# Shaping a nanobody against thioredoxin

The nanobody covers a patch of thioredoxin made of loops and the helices beside them. A tryptophan, a phenylalanine and an isoleucine offer nonpolar surface, while aspartates, threonines and exposed backbone offer hydrogen bonds.

Target sequence: MADEIVLHVTEANYEDTVVKCDKPVLLAIGAPWCIDCKRIEPMFMEYAQKYHDKIQFAHCDFDTEAGLNTKFRVRHIPTLLLIRKGEILDTLVEPKKVEAFDEFVQKALKEI

Starting nanobody: EVQLVESGGGVVQPGGSLRLSCAASGFTVSGSSNYWYRQAAGIERELIASIHIDNDIRYVDSVKGRFTISRDNSENTMYLQMNSLRAEDTGLYYCAAMVKRIGQGEMYWGQGTLVTVSS

Predicted complex (target, then binder):
């Protein structure tokens, strides 16, 4: 992932990259073995390139960051989180269609 | 049906050892990522050890060098060997798995086994 457009989030950097972020954060939770996680990656990147000035797009691996993702109550991957000022405002489980993802992104834009 | 059943908890003196077991059914332990969590009274459940689908193993600092996570594919069971136990290790211990489903992952939990470390 390009480091200036989509951030890689870990337990170690979560506070600085997500909680203290001045923009709404769209955080994708997945794993390398998760095929549906990989299938949404092109769509995620397309929107990240279009909206990176207004929304911080980020990715977090569930396996390596299970402690953090347990606090988020993530029980399914792929899952997307909308976070603003450290608060989870909405969750999108298993986005299968561009329309659902687009609506989620529009919701994030309202949190600028 | 996915099930995880913990066993091996009990009362032990400080400095002692216990081995926890987590018998799995409905999935294979080697085909999933496996976790041990613990929960002390009044505290949020915390991840303490993991063994991932690729066999990468991680521990939190408070248990490194004292606890060992492992799994036995022939018994479809994962284990937590706990050595040099301390009073602060007292709590409910849960096993969990992120089980690979067609294209996706789903998290499952056991019911927990109690470990009490006291003189």
């Amino acid at each position: 992932m390009a480091d200036e457009i989509v951030l890689h989030v870990t337990e170690a950097n979560y506070e600085d990259t997500v909680v203290k972020c001045d923009k709404p954060v769209l955080l994708a939770i997945g794993a390398p073995w998760c095929i549906d996680c990989k299938r949404i990656e092109p769509m995620f990147m397309e929107y990240a390139q279009k909206y990176h000035d207004k929304i911080q797009f980020a990715h977090c691996d569930f396996d390596t960051e299970a402690g953090l993702n347990t606090k988020f109550r993530v029980r399914h991957i792929p899952t997307l989180l909308l976070i603003r000022k450290g608060e989870i405002l909405d969750t999108l489980v298993e986005p299968k269609k561009v329309e659902a993802f687009d609506e989620f992104v529009q919701k994030a834009l309202k949190e600028i | 049906e996915v099930q995880l059943v913990e066993s091996g908890g009990g009362v032990v003196q400080p400095g002692g050892s216990l081995r926890l077991s987590c018998a799995a059914s409905g999935f294979t332990v080697s085909g999933s990522s496996n976790y041990w969590y613990r929960q002390a009274a009044g505290i949020e459940r915390e991840l303490i050890a993991s063994i991932h689908i690729d066999n990468d193993i991680r521990y939190v600092d408070s248990v490194k060098g004292r606890f060992t996570i492992s799994r036995d594919n022939s018994e479809n069971t994962m284990y937590l060997q706990m050595n040099s136990l301390r009073a602060e290790d007292t709590g409910l211990y849960y096993c969990a798995a992120m089980v690979k489903r067609i294209g996706q992952g789903e998290m499952y939990w056991g019911q927990g086994t109690l470990v009490t470390v006291s003189s």

All structures and binding outcomes here come from computation, and none from experiment. Residues are numbered sequentially along each chain, with no antibody numbering scheme. Each round makes one or two replacements in the current lead, the best design so far, and is judged against it.

## The CDR3 backbone and the CDR2 edge

Round 1 changes glycine 103 to tryptophan in CDR3, the nanobody's third binding loop, and computed binding goes down sharply. Gly103 forms backbone hydrogen bonds with the target's Ile35 and Asp36, whereas the variant has no reliable placement. The large ring may be hard to fit where the two chains run so close.

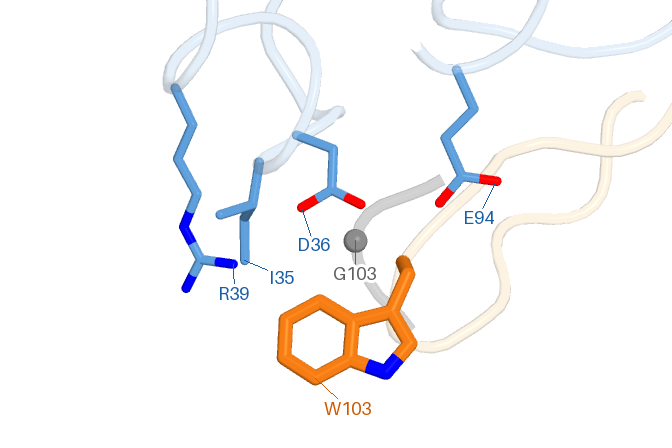
Glycine 103 to tryptophan, overlaid on the earlier pose, with the old side chain gray, the new one orange, and target Ile35, Asp36, Arg39 and Glu94 blue. Each close-up shows one of several predicted models, with close polar atoms joined by dashes; the discussion ignores those that don't recur across predictions.

Round 2 takes arginine 58 to serine in CDR2, and the variant comes out far behind in the prediction. Arg58 rests against the target's Thr64; with serine, the model cannot settle on a pose. Lost reach may matter, though this contact alone hardly explains so large a drop.

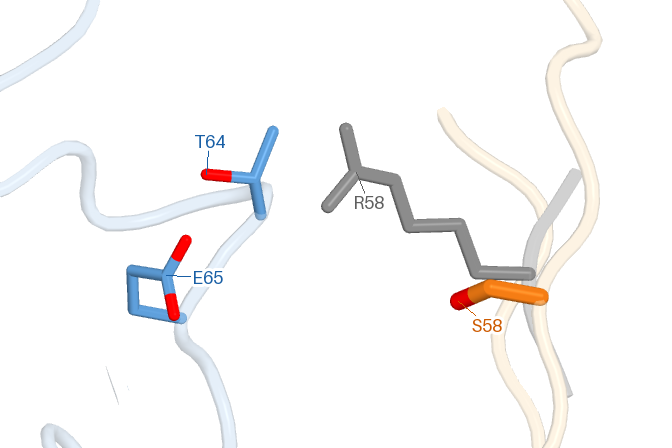
Arginine 58 to serine, near target Thr64 and Glu65.

In round 3, changing glycine 105 to lysine in CDR3 makes the modelled interface deteriorate badly. Gly105 pairs its backbone with that of the target's Ile77, and no dependable pose remains with lysine. Such close pairing probably leaves little room for a side chain.

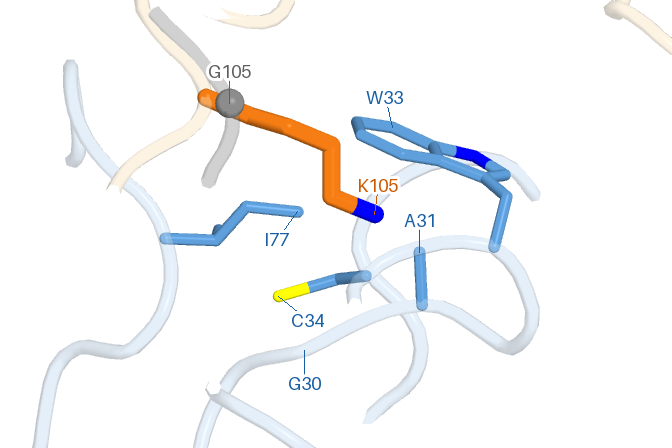
Glycine 105 to lysine, overlaid on the earlier pose near target Trp33, Cys34 and Ile77.

## Around the target's Phe62

Round 4 changes methionine 98 to phenylalanine in CDR3, leaving the nanobody much less likely to bind, by the model. Met98 nestles among the target's Trp33, Phe62 and Ile77, but the variant cannot be placed with confidence. Both side chains are nonpolar, so a flexible chain may fit where a rigid ring cannot.

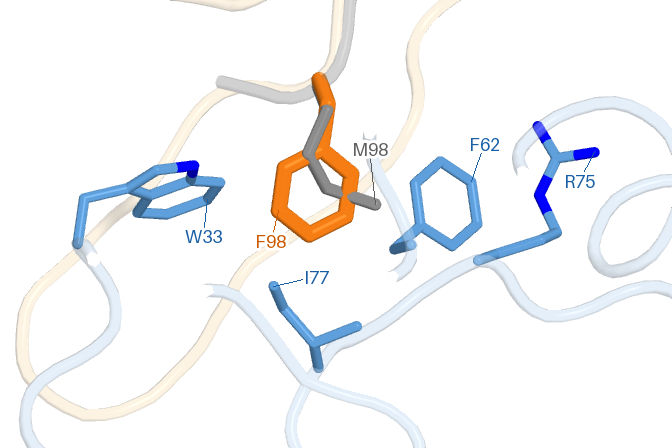
Methionine 98 to phenylalanine, overlaid on the earlier pose among target Trp33, Phe62, Arg75 and Ile77.

With tyrosine 35 to asparagine in CDR1, round 5 sends computed binding steeply down. Tyr35 hydrogen-bonds to the target's Asp63 and lies against its Ala66; the variant's position is uncertain. Asparagine can also form hydrogen bonds, but presumably lacks the reach and surface to do both jobs.

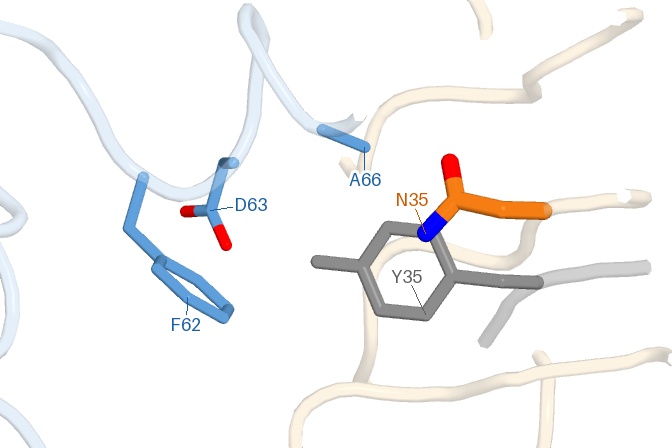
Tyrosine 35 to asparagine, beside target Phe62, Asp63 and Ala66.

Round 6 changes methionine 107 to leucine in CDR3, and the modelled interface improves. Like methionine, leucine touches the target's Phe62 and Arg75 and pairs with the Arg75 backbone. Its less flexible side chain may fill that space at a lower cost in lost motion.

Elsewhere, the nanobody's Tyr37 moves its hydrogen bond from the target's Thr70 to the backbone of target Ala66. The nanobody's Arg58 gains a bond to the backbone of target Thr64, while its Trp109 loses contact with target Thr70. These adjustments may also contribute, and Leu107 is carried forward.

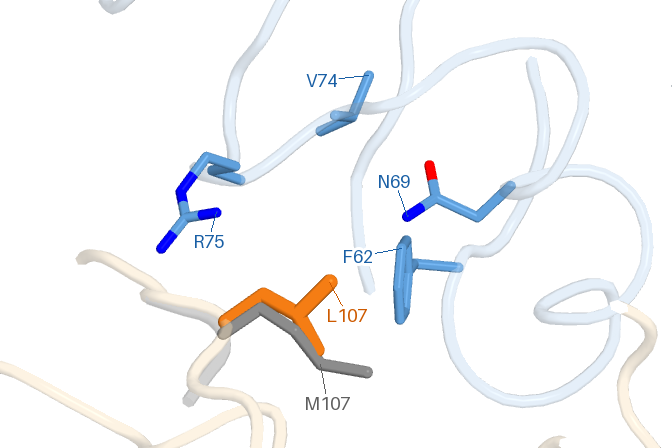
Methionine 107 to leucine, with target Phe62, Asn69, Val74 and Arg75.

Round 7 combines tyrosine 35 to glutamate with glycine 105 to leucine, and comes out behind in the prediction. Position 35 gives up the target's Phe62, Asp63 and Ala66 for the target's His52. Position 105 leaves target Ile77 for target Ile5, Met45, Ala48 and Gln49. The nanobody now sits on a different surface, and neither replacement can be blamed alone.

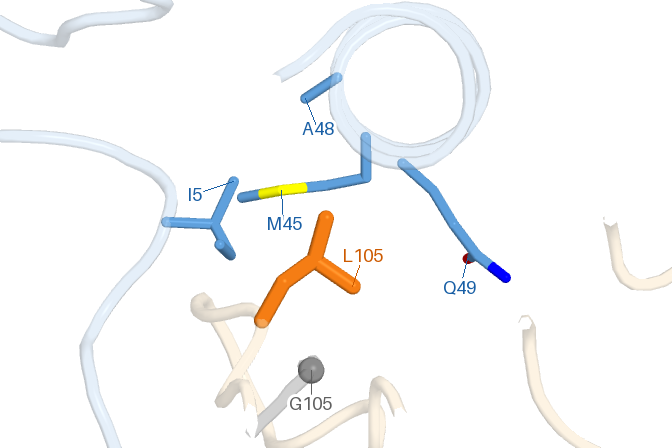
Glycine 105 to leucine, with the old binder overlaid on the new pose near target Ile5, Met45, Ala48 and Gln49.

## Along the CDR3 loop

Round 8 pairs methionine 98 to tyrosine with glutamine 104 to glycine, and computed binding goes far down. In the current lead, Met98 supplies nonpolar packing and Gln104 hydrogen-bonds to the target's Asp36, His76 and Glu94. The variant finds no convincing pose. Trouble with a ring at 98 would fit round 4, but this pair does not separate the effects.

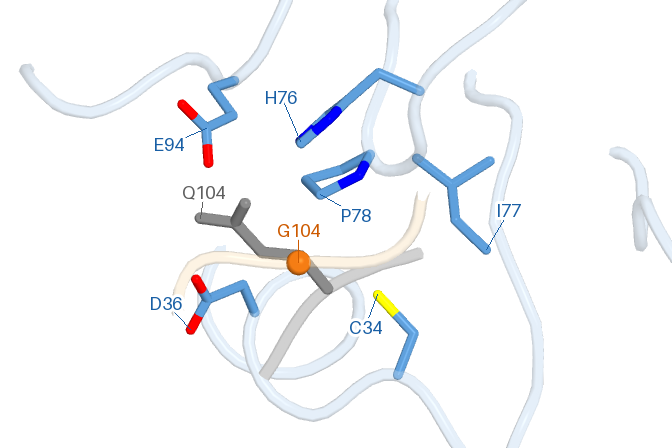
Glutamine 104 to glycine, overlaid on the earlier pose near target Asp36, His76 and Glu94.

Round 9 takes isoleucine 102 to glycine, and the design comes out ahead in the prediction. Either residue only grazes the target's Asp36, so contacts do not explain the gain. Glycine might let the loop turn more easily. Gly102 joins Leu107 in the current lead.

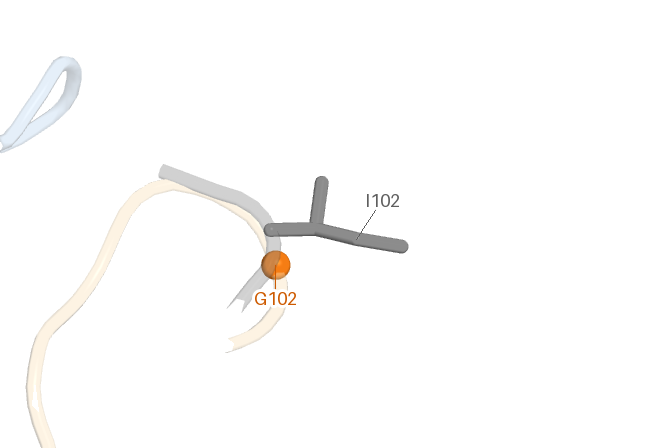
Isoleucine 102 to glycine, with no target residue close enough to draw.

In round 10, leucine 107 to threonine makes the nanobody far less likely to bind, by the model. Leucine's contacts with the target's Phe62 and Arg75 give way to an unresolved placement. Threonine is shorter and more polar, and probably cannot cover this surface as leucine or methionine does.

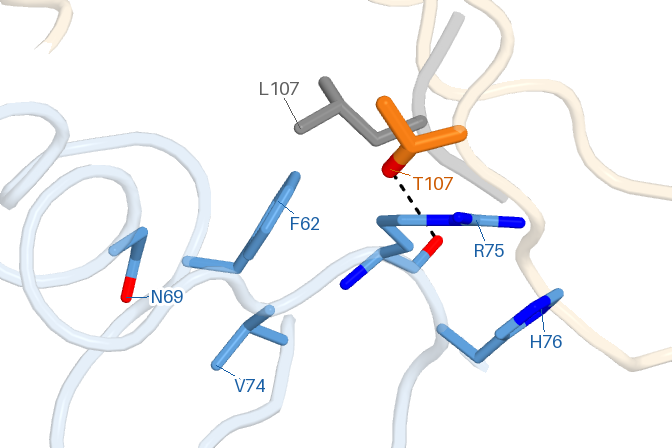
Leucine 107 to threonine, near target Phe62, Val74 and Arg75.

Round 11 changes glycine 105 to tryptophan, and the modelled interface deteriorates severely. Trp105 keeps the backbone pairing with target Ile77, adds packing against target Trp33 and Ile77, and hydrogen-bonds to target Asp36 and His76. But the pose shifts: the nanobody's Ser33 loses its bond to target Asp63, and its Tyr35 and Tyr37 lose their hold on target Ala66. The new contacts apparently fail to repay that displacement.

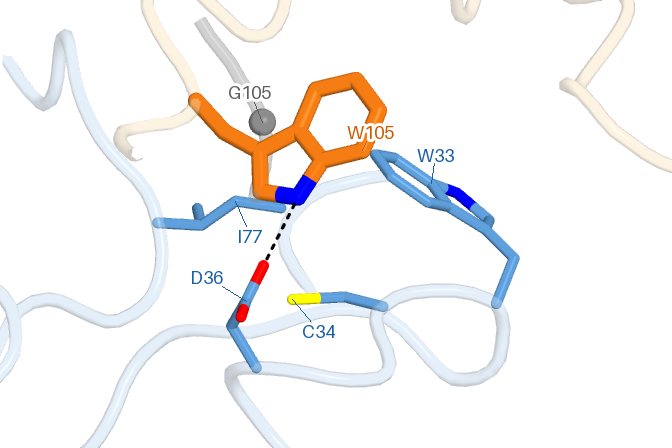
Glycine 105 to tryptophan, with target Trp33, Cys34, Asp36 and Ile77.

Round 12 tries glycine 105 to serine, which falls far behind in the prediction. In place of the backbone pairing with target Ile77, there is no trustworthy pose. Serine is small, suggesting that this position needs either glycine's lack of a side chain or its unusual backbone freedom.

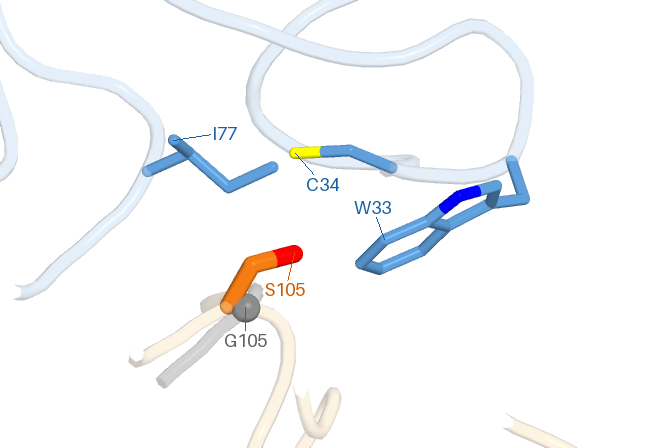
Glycine 105 to serine, overlaid on the earlier pose near target Trp33, Cys34 and Ile77.

Round 13 combines lysine 100 to proline with glutamine 104 to glycine, and computed binding goes up. Pro100 lies against the target's Trp33, as lysine does. Gly104 trades glutamine's contacts with target Asp36, His76 and Glu94 for a hydrogen bond from its own backbone to Asp36, and the nanobody's Arg58 loses its bond to target Thr64.

Proline may steady the loop while glycine eases a turn, although neither can be credited separately. The result also shows that Gly104, present in round 8 too, is acceptable in this setting. Both replacements enter the current lead.

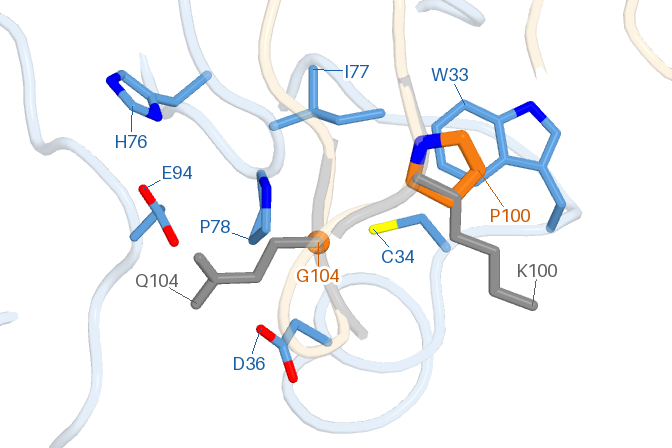
Lysine 100 to proline and glutamine 104 to glycine, near target Trp33, Asp36, His76 and Glu94.

Round 14 changes glycine 103 to aspartate, and computed binding stays about level. The backbone bonds to target Ile35 and Asp36 persist. Asp103 adds packing and a salt bridge with target Arg39, but also brings its negative charge near target Asp36, so attraction and repulsion may cancel. The current lead keeps glycine.

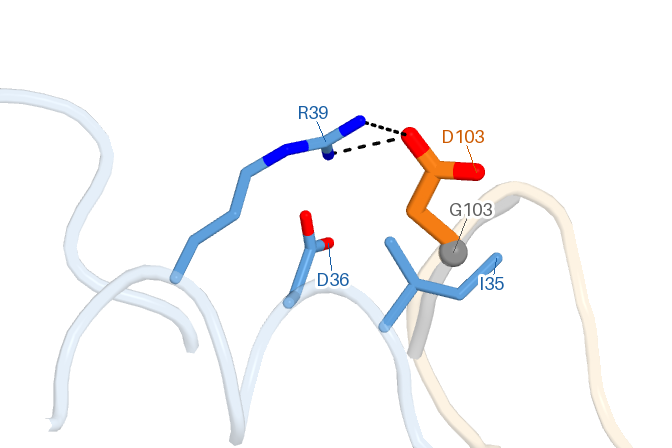
Glycine 103 to aspartate, beside target Ile35, Asp36 and Arg39.

With glycine 105 to valine in round 15, the nanobody is much less likely to bind, by the model. Glycine pairs with the backbone of target Ile77, while the valine variant has no clear docking position. A side chain that branches so near the backbone plausibly obstructs that approach.

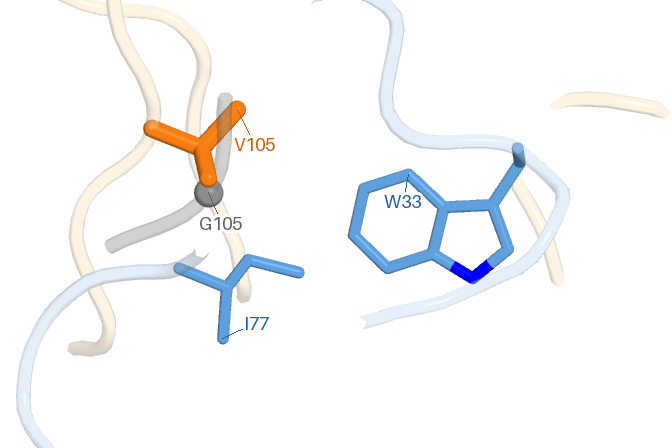
Glycine 105 to valine, next to target Trp33 and Ile77.

Round 16 joins glycine 105 to leucine with leucine 107 to tryptophan, and the modelled interface deteriorates greatly. The original residues pair with the backbone of target Ile77 and Arg75, respectively; the variant cannot be reliably positioned. Crowding is plausible, but given the other results at 105, this says little about tryptophan at 107 alone.

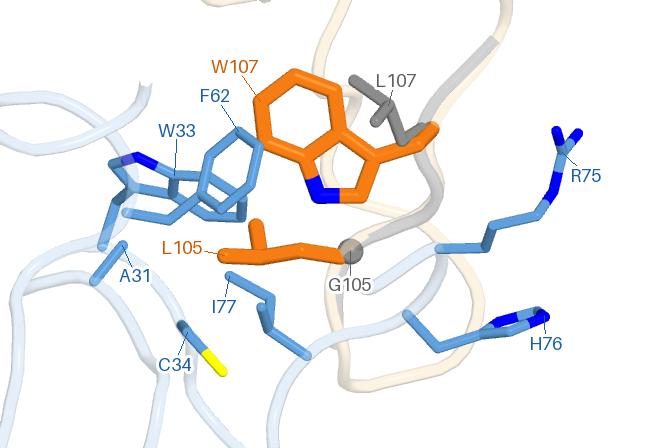
Glycine 105 to leucine and leucine 107 to tryptophan, overlaid on the earlier pose near target Trp33, Phe62, Arg75 and Ile77.

## CDR1, CDR2 and the target's Asp63

Round 17 takes glycine 31 to serine in CDR1 and roughly ties in the prediction. Neither residue keeps a steady contact with the target, which may explain the tolerance, although the nanobody's Leu107 loses a hydrogen bond to target Arg75. The replacement is not kept.

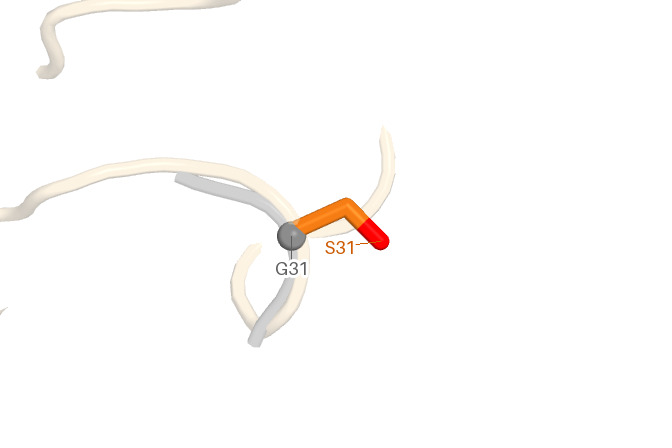
Glycine 31 to serine, with no target residue near enough to show.

Round 18 pairs histidine 52 to asparagine in CDR2 with glycine 105 to serine, and computed binding goes down. Position 52 leaves target Asp63 and Thr64 for target Trp33, while Ser105 keeps its backbone bond to target Ile77 and presses against that residue. The pose shifts, with the same losses at target Asp63 and Ala66 as in round 11. That resemblance suggests a role for position 105, without isolating it.

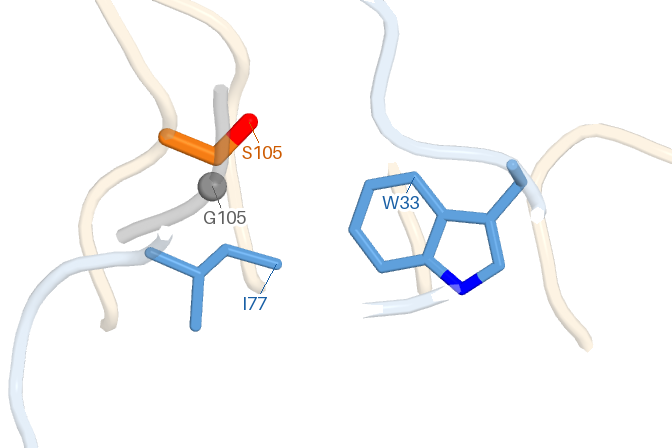
Glycine 105 to serine, beside target Trp33 and Ile77.

Round 19 changes histidine 52 to leucine, leaving the nanobody about as likely to bind, by the model. Leucine still touches target Asp63, but lacks histidine's bond to that residue's backbone and its contact with target Thr64. Those interactions seem dispensable here. The current lead retains histidine.

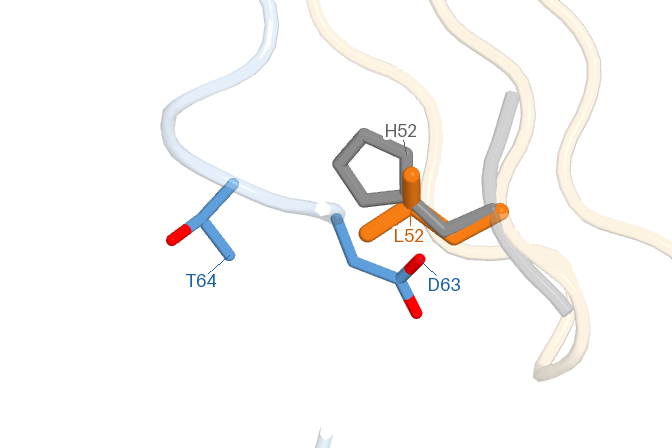
Histidine 52 to leucine, near target Asp63 and Thr64.

## The interface as a whole

The best design overall is the one from round 13, which comes out far ahead of the start in the prediction and has a confidently modelled interface. It carries lysine 100 to proline, isoleucine 102 to glycine, glutamine 104 to glycine and methionine 107 to leucine.

Its sequence: EVQLVESGGGVVQPGGSLRLSCAASGFTVSGSSNYWYRQAAGIERELIASIHIDNDIRYVDSVKGRFTISRDNSENTMYLQMNSLRAEDTGLYYCAAMVPRGGGGELYWGQGTLVTVSS

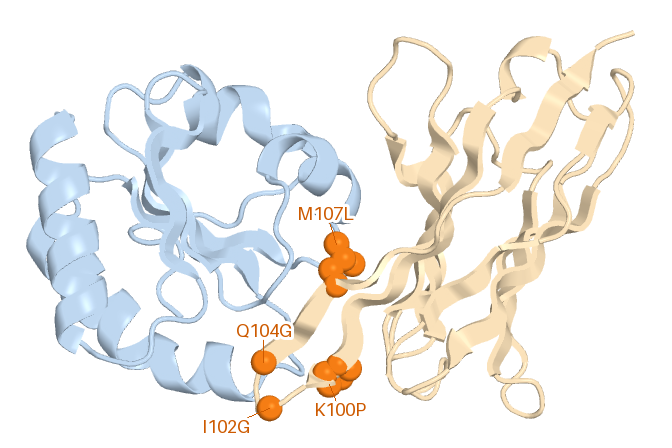
The whole complex, with thioredoxin pale blue, the nanobody pale orange and the side chains that differ from the start as orange spheres.

Against this target, the predictions favor a CDR3 that binds through its backbone, with position 103 beside target Ile35 and Asp36, 105 beside target Ile77, and 107 beside target Arg75. They prefer glycine at 105 to every alternative tried, along with glycine at 102 and the combination of Pro100 and Gly104. Around the target's Phe62, they favor medium-sized nonpolar side chains: methionine at 98 and leucine at 107. Outside CDR3, they favor keeping the nanobody's Tyr35, whose hydroxyl can reach target Asp63, and its long Arg58 against target Thr64.

The nanobody tolerates serine at 31, leucine at 52 and aspartate at 103 without predicted gain. The replacements to avoid are any side chain at 105, an aromatic ring at 98, tryptophan at 103, and short polar residues at 35, 58 or 107. Throughout, the predictions favor preserving the fit of the whole interface over adding contacts at a single position.